# Designing a minibinder against an Enterobacteriaceae phage protein

The surface this binder covers, on a phage protein from Enterobacteriaceae, is built from strands, short helices and loops, with aromatic and other nonpolar side chains lying among charged ones. The binder is a helical miniprotein of 93 residues. All structures and outcomes here are computed from models of the interface, so they are predictions rather than measurements.

Target sequence: MKTLIKNVVIARVGKIIDGREIALPILEHCVKTFKPEYYQPNIGEFIGDPMETVGIKNQGKIKRLTLKDDTLFADVEMYMSLADVKKLCQFPAIAYMEHENPKFAALMYVILAETPNSKDCIAIDDYEMTEIKE

Starting binder sequence: SKEDEEEEALATLFMVVVGATEERIAAFADEVYRVFEDRLRRLSGISRDEFRRRFLEVVLSHRAEFRRRARRGGRRIRFDPDEAEEIIDEAAR

Modelled complex:
């Protein structure tokens, strides 16, 4: 069973909690380098072994990226029921590759974190969701 | 432009090393071969089929290290395009 969530905010231009500043060209190039035929970014909770584990749980996939003004939106397909998504109560946070030149920016995955990345972050369970059978 | 295609491929390569499936690695190898054909011919003259096989091996050989760096970086991972080029060159040898 799968749950589709459209227009999830995963990033905005500006400073984020970890002190980085996300510039517009970074988000523009995350869209340009989004090529799921070669690499499919996923979404999920942080894996619990910080010493040896990399990445996040594979709880869903990023289907589409849309940059509108200063906000990067993602369409997300979660590999769980709507009821199970409601239990997550977690804030989406972009994880991206960075370089001094923003033209090398690329979306790695989206973390579902207990703490919002920015003031305007909306928890994943506050979005309108559509359950998909099959 | 050709330069833009190369830059996008280098960025995509890092993501492929971290987490692409073997099927996607193989598909991406064909794209890398197309984009960097002149470079690969000058380096070794490797065929497309040989490059695809080598590219899969080389990508997987770097995966554990790249995943560890991704975990350490959390919400951001430092990208070095020279490192991505070295992976391409290694696959051509």
């Amino acid at each position: 069973m799968k749950t589709l969530i459209k227009n999830v905010v995963i990033a905005r231009v500006g400073k984020i909690i970890d002190g980085r500043e996300i510039a517009l060209p970074i988000l523009e190039h995350c869209v340009k380098t989004f090529k799921p035929e070669y690499y499919q970014p996923n979404i999920g909770e942080f894996i619990g072994d910080p010493m040896e584990t990399v990445g996040i749980k594979n709880q869903g996939k990023i289907k589409r990226l849309t940059l509108k003004d200063d906000t990067l939106f993602a369409d997300v397909e979660m590999y769980m029921s709507l009821a199970d998504v409601k239990k997550l109560c977690q804030f989406p946070a972009i994880a991206y590759m960075e370089h001094e030149n923003p033209k090398f920016a690329a979306l790695m995955y989206v973390i579902l974190a207990e703490t919002p990345n920015s003031k305007d972050c909306i928890a994943i369970d506050d979005y309108e969701m559509t359950e998909i059978k099959e | 432009s050709k330069e833009d295609e190369e830059e996008e491929a280098l960025a995509t390569l890092f993501m492929v090393v971290v987490g692409a499936t073997e099927e996607r690695i193989a598909a991406f190898a064909d794209e890398v071969y197309r984009v960097f054909e002149d470079r690969l011919r000058r380096l070794s003259g490797i065929s497309r089929d040989e490059f695809r096989r080598r590219f899969l091996e080389v990508v997987l050989s770097h995966r554990a290290e790249f995943r560890r760096r991704a975990r350490r970086g959390g919400r951001r991972i430092r990208f070095d395009p020279d490192e991505a080029e070295e992976i391409i060159d290694e696959a051509a040898r």

Each round alters the best design so far and is compared with it.

1. What does F14Y do in the binder's first helix? Predicted binding is essentially unchanged. Tyrosine rests against the target's M97 just as phenylalanine does, and the added hydroxyl finds no evident partner. A backbone hydrogen bond between binder R75 and target Y96 disappears at no apparent cost. F14 stays.

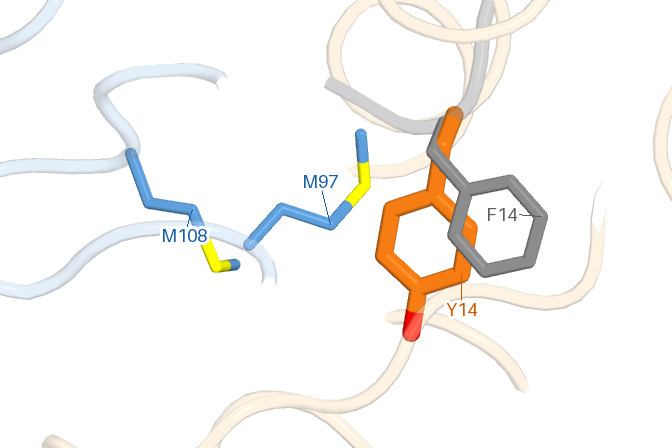
F14Y beside target M97 and M108, with the old side chain gray, the new one orange and target residues blue. The close-ups each come from a single predicted structure, whose polar contacts are dashed; some don't hold up in repeat predictions, and the text doesn't count them.

2. How does A11Y, in the same helix, fare? The modelled interface deteriorates sharply. Alanine lies against the target's F104, whereas with tyrosine the model cannot place the binder reliably. The likely reason is that this spot has too little room for a ring, and A11 is kept.

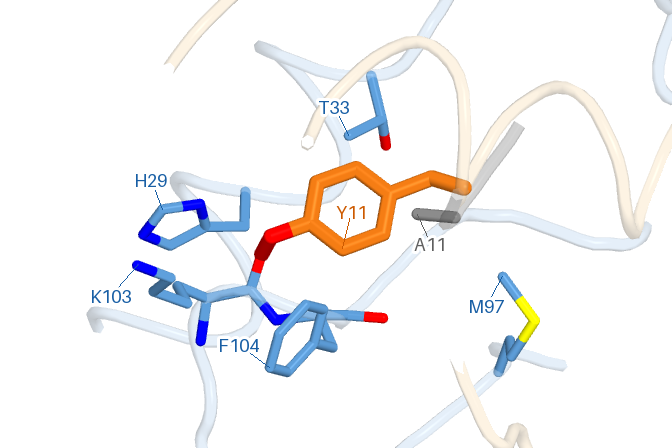
A11Y with target H29, T33, M97, K103 and F104.

3. What about F28M in the second helix? The design is about as likely to bind as before, by the model. Methionine takes over the contact with the target's Y38, suggesting that a flexible nonpolar chain can stand in for the ring. With nothing gained, F28 remains.

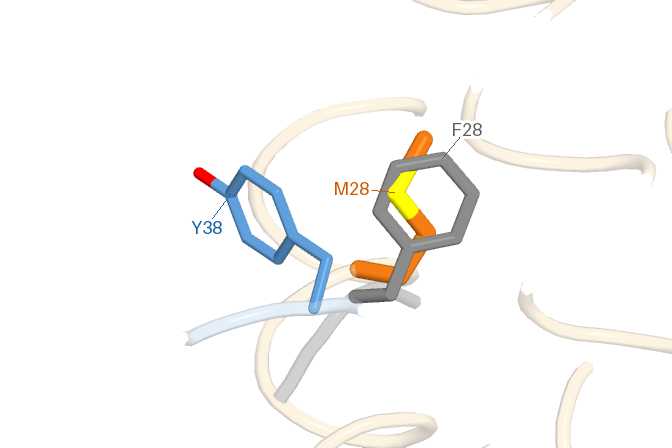
F28M next to target Y38.

4. What follows from F79K, in the loop after the third helix? It is predicted to weaken binding. Phenylalanine touches the target's M97 and F104 and makes a backbone hydrogen bond with E98. Lysine keeps M97, but loses F104 and bonds to H99 instead of E98. A charged chain probably covers this nonpolar patch less well, and the change is dropped.

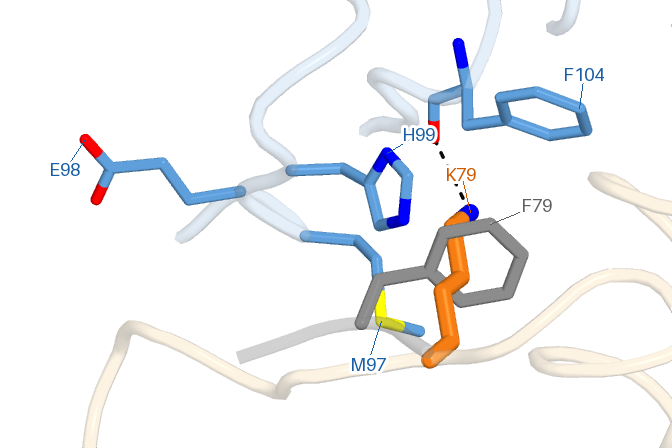
F79K among target M97, E98, H99 and F104.

5. What happens when R53E reverses a charge in the third helix? This is a better predicted binder, and it becomes the best design so far. Neither side chain touches the target steadily. Elsewhere, binder E8 meets target T33 and binder I77 meets target Y109, while the backbone bond from R75 to target Y96 goes. The contacts do not readily explain the gain.

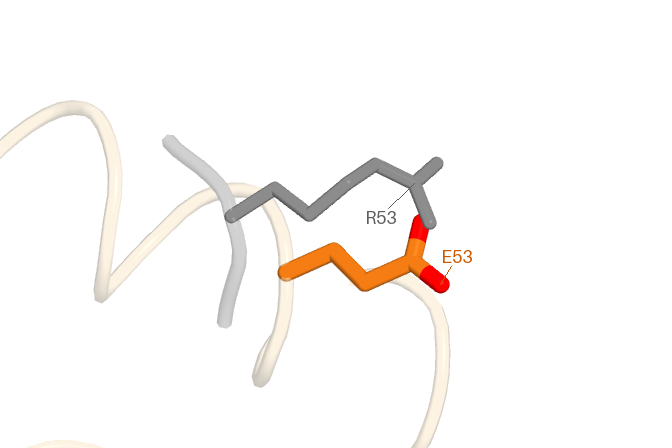
R53E, with no target residue near enough to draw.

6. How do A20I, R71L and R76K act together? Predicted binding is greatly reduced, so none is kept. In the loop after the first helix, alanine grazes the target's Y38 and Y39, while isoleucine has no lasting contact. L71, in the third helix, gives up arginine's contact with target V54. In the following loop, K76 lacks arginine's salt bridge to target E98. This round cannot divide the blame.

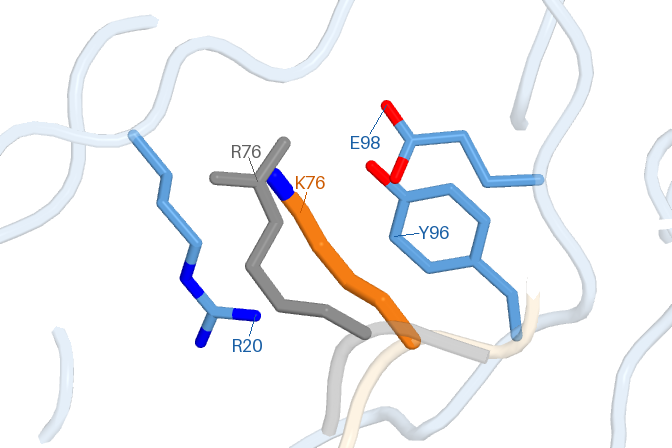
R76K, one of the round's changes, with target R20, Y96 and E98.

7. And A20M by itself? It makes a much poorer predicted binder and is discarded. Methionine settles against the target's Y38 and Y39, which alanine only brushes, but binder V16 and A27 lose Y38, and E8 loses target T33. The longer chain may win its own contacts by displacing its neighbours.

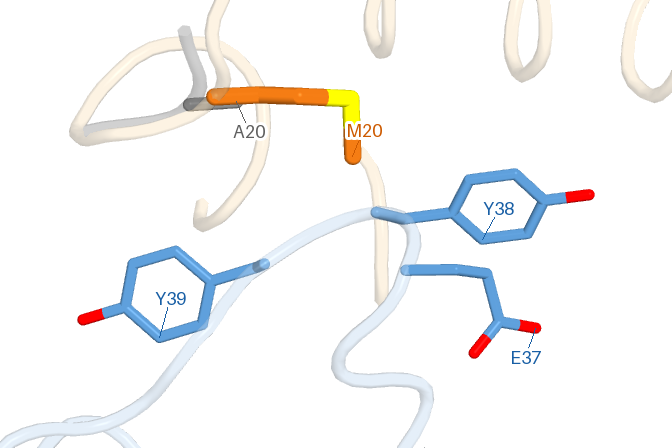
A20M near target E37, Y38 and Y39.

8. What does the loop make of F79L? The design is less likely to bind, by the model. Phenylalanine here spans the target's M97, H99 and F104, whereas leucine reaches only M97 and loses the backbone bond to E98. Taken with the lysine result, this suggests that the broad ring matters beyond being nonpolar. F79 stays.

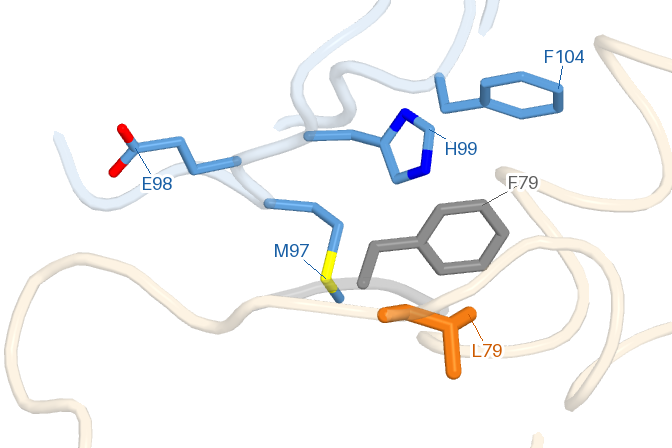
F79L with target M97, E98, H99 and F104.

9. What comes of combining E8D, F14G and F28W in the first two helices? The modelled interface deteriorates severely, and all are set aside. No dependable arrangement emerges. Beforehand, E8 forms a salt bridge with target K35, F14 touches M97 and F28 touches Y38. A shorter acid, a helix-loosening glycine or a bulkier ring could each be responsible.

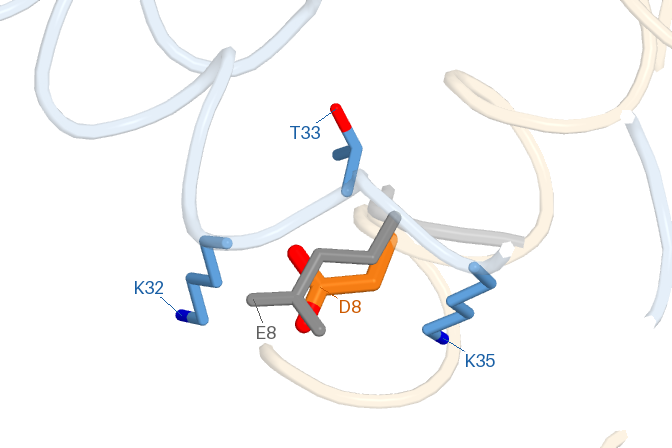
E8D, one of the round's changes, near target K32, T33 and K35.

10. What does R76K do alone? Predicted binding is reduced. Arginine lies along the target's R20, despite their like charges, and forms a salt bridge with E98. Lysine keeps R20 but loses E98, as it lost the salt bridge in round 6. Arginine's reach and broad charged tip seem to count, so R76 is retained.

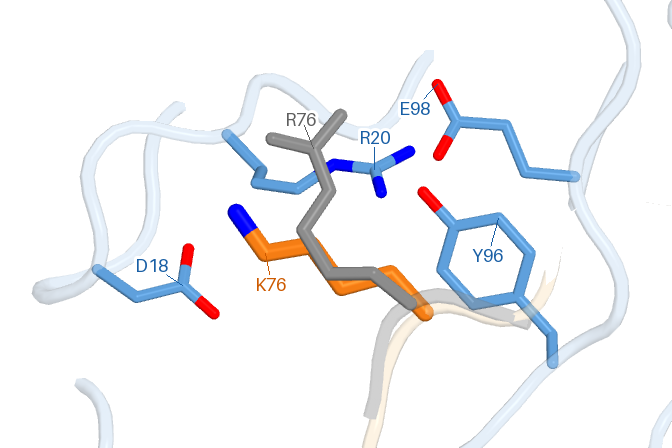
R76K with target D18, R20, Y96 and E98.

11. How does the binder respond to A20R? The change is predicted to weaken binding greatly and is rejected. Arginine leaves alanine's place near the target's Y38 and Y39, and only skims N42, T53, V54 and N58. Every larger residue tried here accompanies a steep decline, which suggests that this loop position needs to be small.

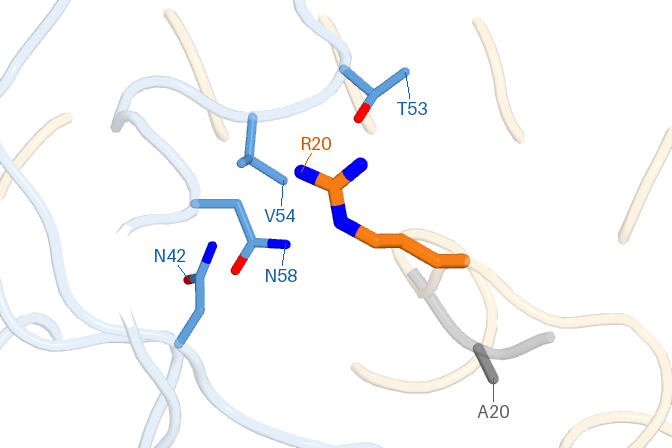
A20R with target N42, T53, V54 and N58, the old binder overlaid on the new pose.

12. What is the effect of L10R, F28S and R75Y together? The result is far less likely to bind, by the model, and is not kept. The binder's placement becomes uncertain. L10 originally brushes target F104, F28 meets Y38, and the loop residue R75 lies against F46 and I111. Losing nonpolar cover is a plausible cause, but no single change can be blamed.

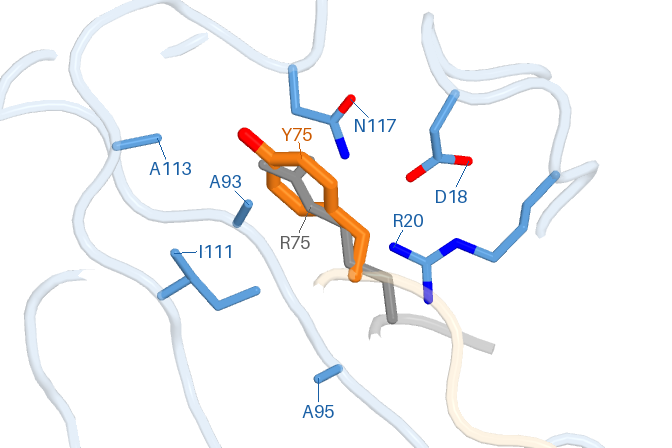
R75Y, one of the round's changes, with target D18, R20, A93, A95, I111, A113 and N117.

13. Where does M15Q, in the first helix, lead? The modelled interface improves, and the change is carried forward. Glutamine keeps methionine's contacts with the target's Y39, A106 and M108, gives up M97, and adds a hydrogen bond to the backbone of L107. Binder F14 also reaches M108. The amide probably helps by satisfying a backbone group amid nonpolar side chains.

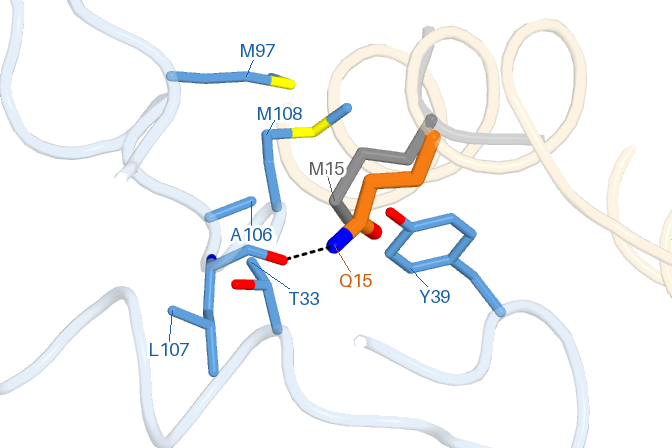
M15Q among target T33, Y39, M97, A106, L107 and M108.

14. What does R75L do in its loop? Predicted binding stays about level. Leucine forfeits the salt bridge to the target's D18, keeps the I111 contact and the backbone bond to R20, and adds A93. Nonpolar contact may offset the lost charge pair. The best design so far keeps R75.

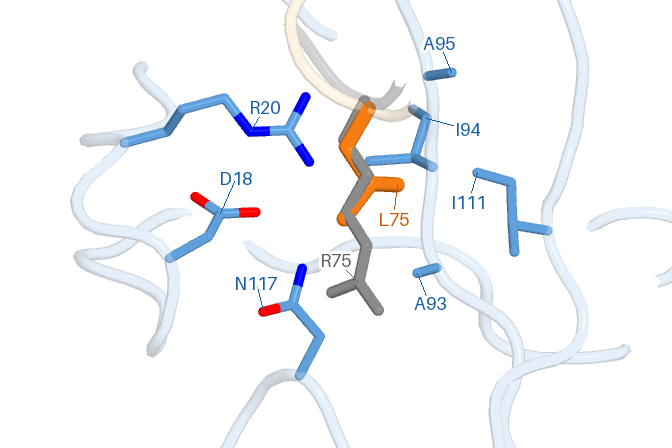
R75L with target D18, R20, A93, I94, A95, I111 and N117.

15. How about R71Y in the third helix? It is neither a better nor a poorer predicted binder. Tyrosine lies against the target's V54 and G55, as arginine does, and also reaches Y109, while binder A27 loses target Y38. The added contact brings no net benefit, and R71 stays.

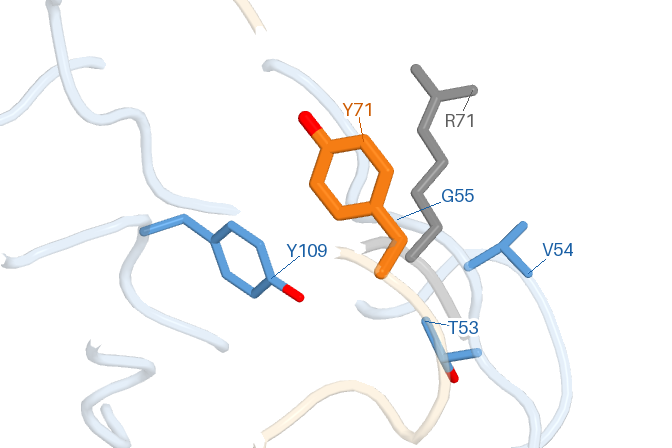
R71Y beside target T53, V54, G55 and Y109.

16. What of R72E, next door? The modelled interface holds steady, and the change is not adopted. Arginine only grazes the target's E52, and glutamate has no persistent partner. This position appears too peripheral for its charge to matter much.

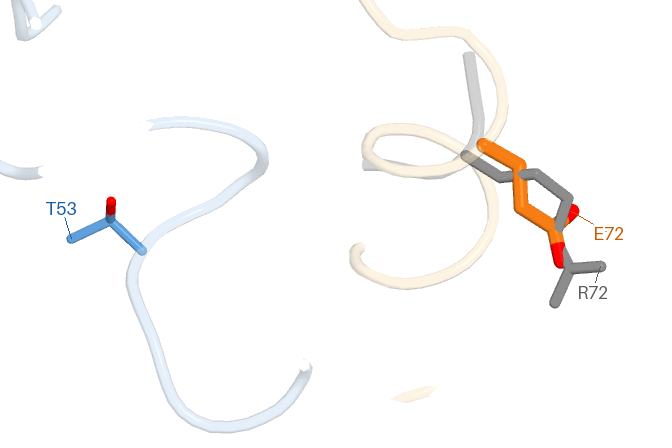
R72E near target T53.

17. What does V16Y do in the first helix? Predicted binding falls steeply. Valine sits against the target's Y38, and with tyrosine the model finds no trustworthy fit. As at position 11, a ring probably crowds a close-fitting spot, so V16 remains.

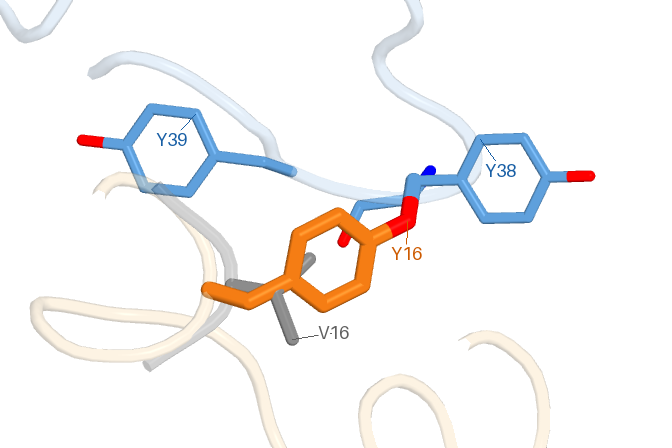
V16Y with target Y38 and Y39.

18. What do E7A, R75L and E85L yield together? They are predicted to strengthen binding, and all are kept. In the first helix, A7 touches the target's F104 as glutamate did. L75 trades the D18 salt bridge for contact with D18 and A93, retaining I111. Position 85, in the fourth helix, makes no steady contact either way. Binder E8 loses its salt bridges to target K32 and K35 but regains T33. Since R75L alone is neutral, the other changes presumably contribute, though the contacts do not show how.

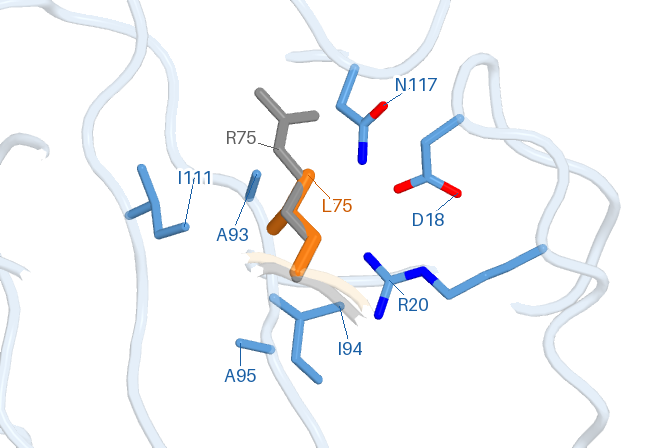
R75L, one of the round's changes, with target D18, R20, A93, I94, A95, I111 and N117.

The design from round 18 is the best overall. It carries E7A, M15Q, R53E, R75L and E85L, has a confidently modelled interface, and is a far better predicted binder than the start.

Final binder sequence: SKEDEEAEALATLFQVVVGATEERIAAFADEVYRVFEDRLRRLSGISRDEFRERFLEVVLSHRAEFRRRARRGGLRIRFDPDEALEIIDEAAR

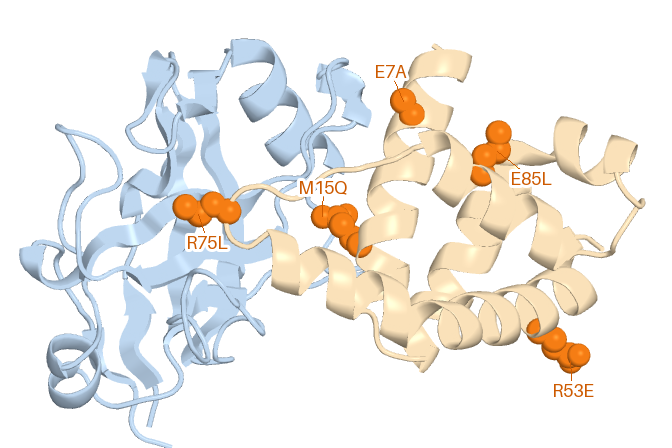
The final complex, with the target pale blue, the binder pale orange and side chains that differ from the start shown as orange spheres.

So what does this target want? The predictions favor a first helix that fits closely, with a small A11 against target F104, a compact V16 against Y38, and a ring at 14 over M97. At 15 they favor glutamine, which can hydrogen-bond to the backbone of target L107. Binder T12, R24 and F28 also surround target Y38, and methionine is tolerated at 28.

The loop after the third helix supplies the other main contact, including backbone bonds to target E98. There the predictions favor arginine at 76 for its salt bridge to E98, and phenylalanine at 79 across M97 and F104. Position 75 accepts arginine or leucine, and 71 and 72 allow some latitude. Glutamate at 53 is favored for reasons the contacts leave open. The changes to avoid, by the model, are tyrosine at 11 or 16, larger side chains at 20, lysine at 76, and lysine or leucine at 79.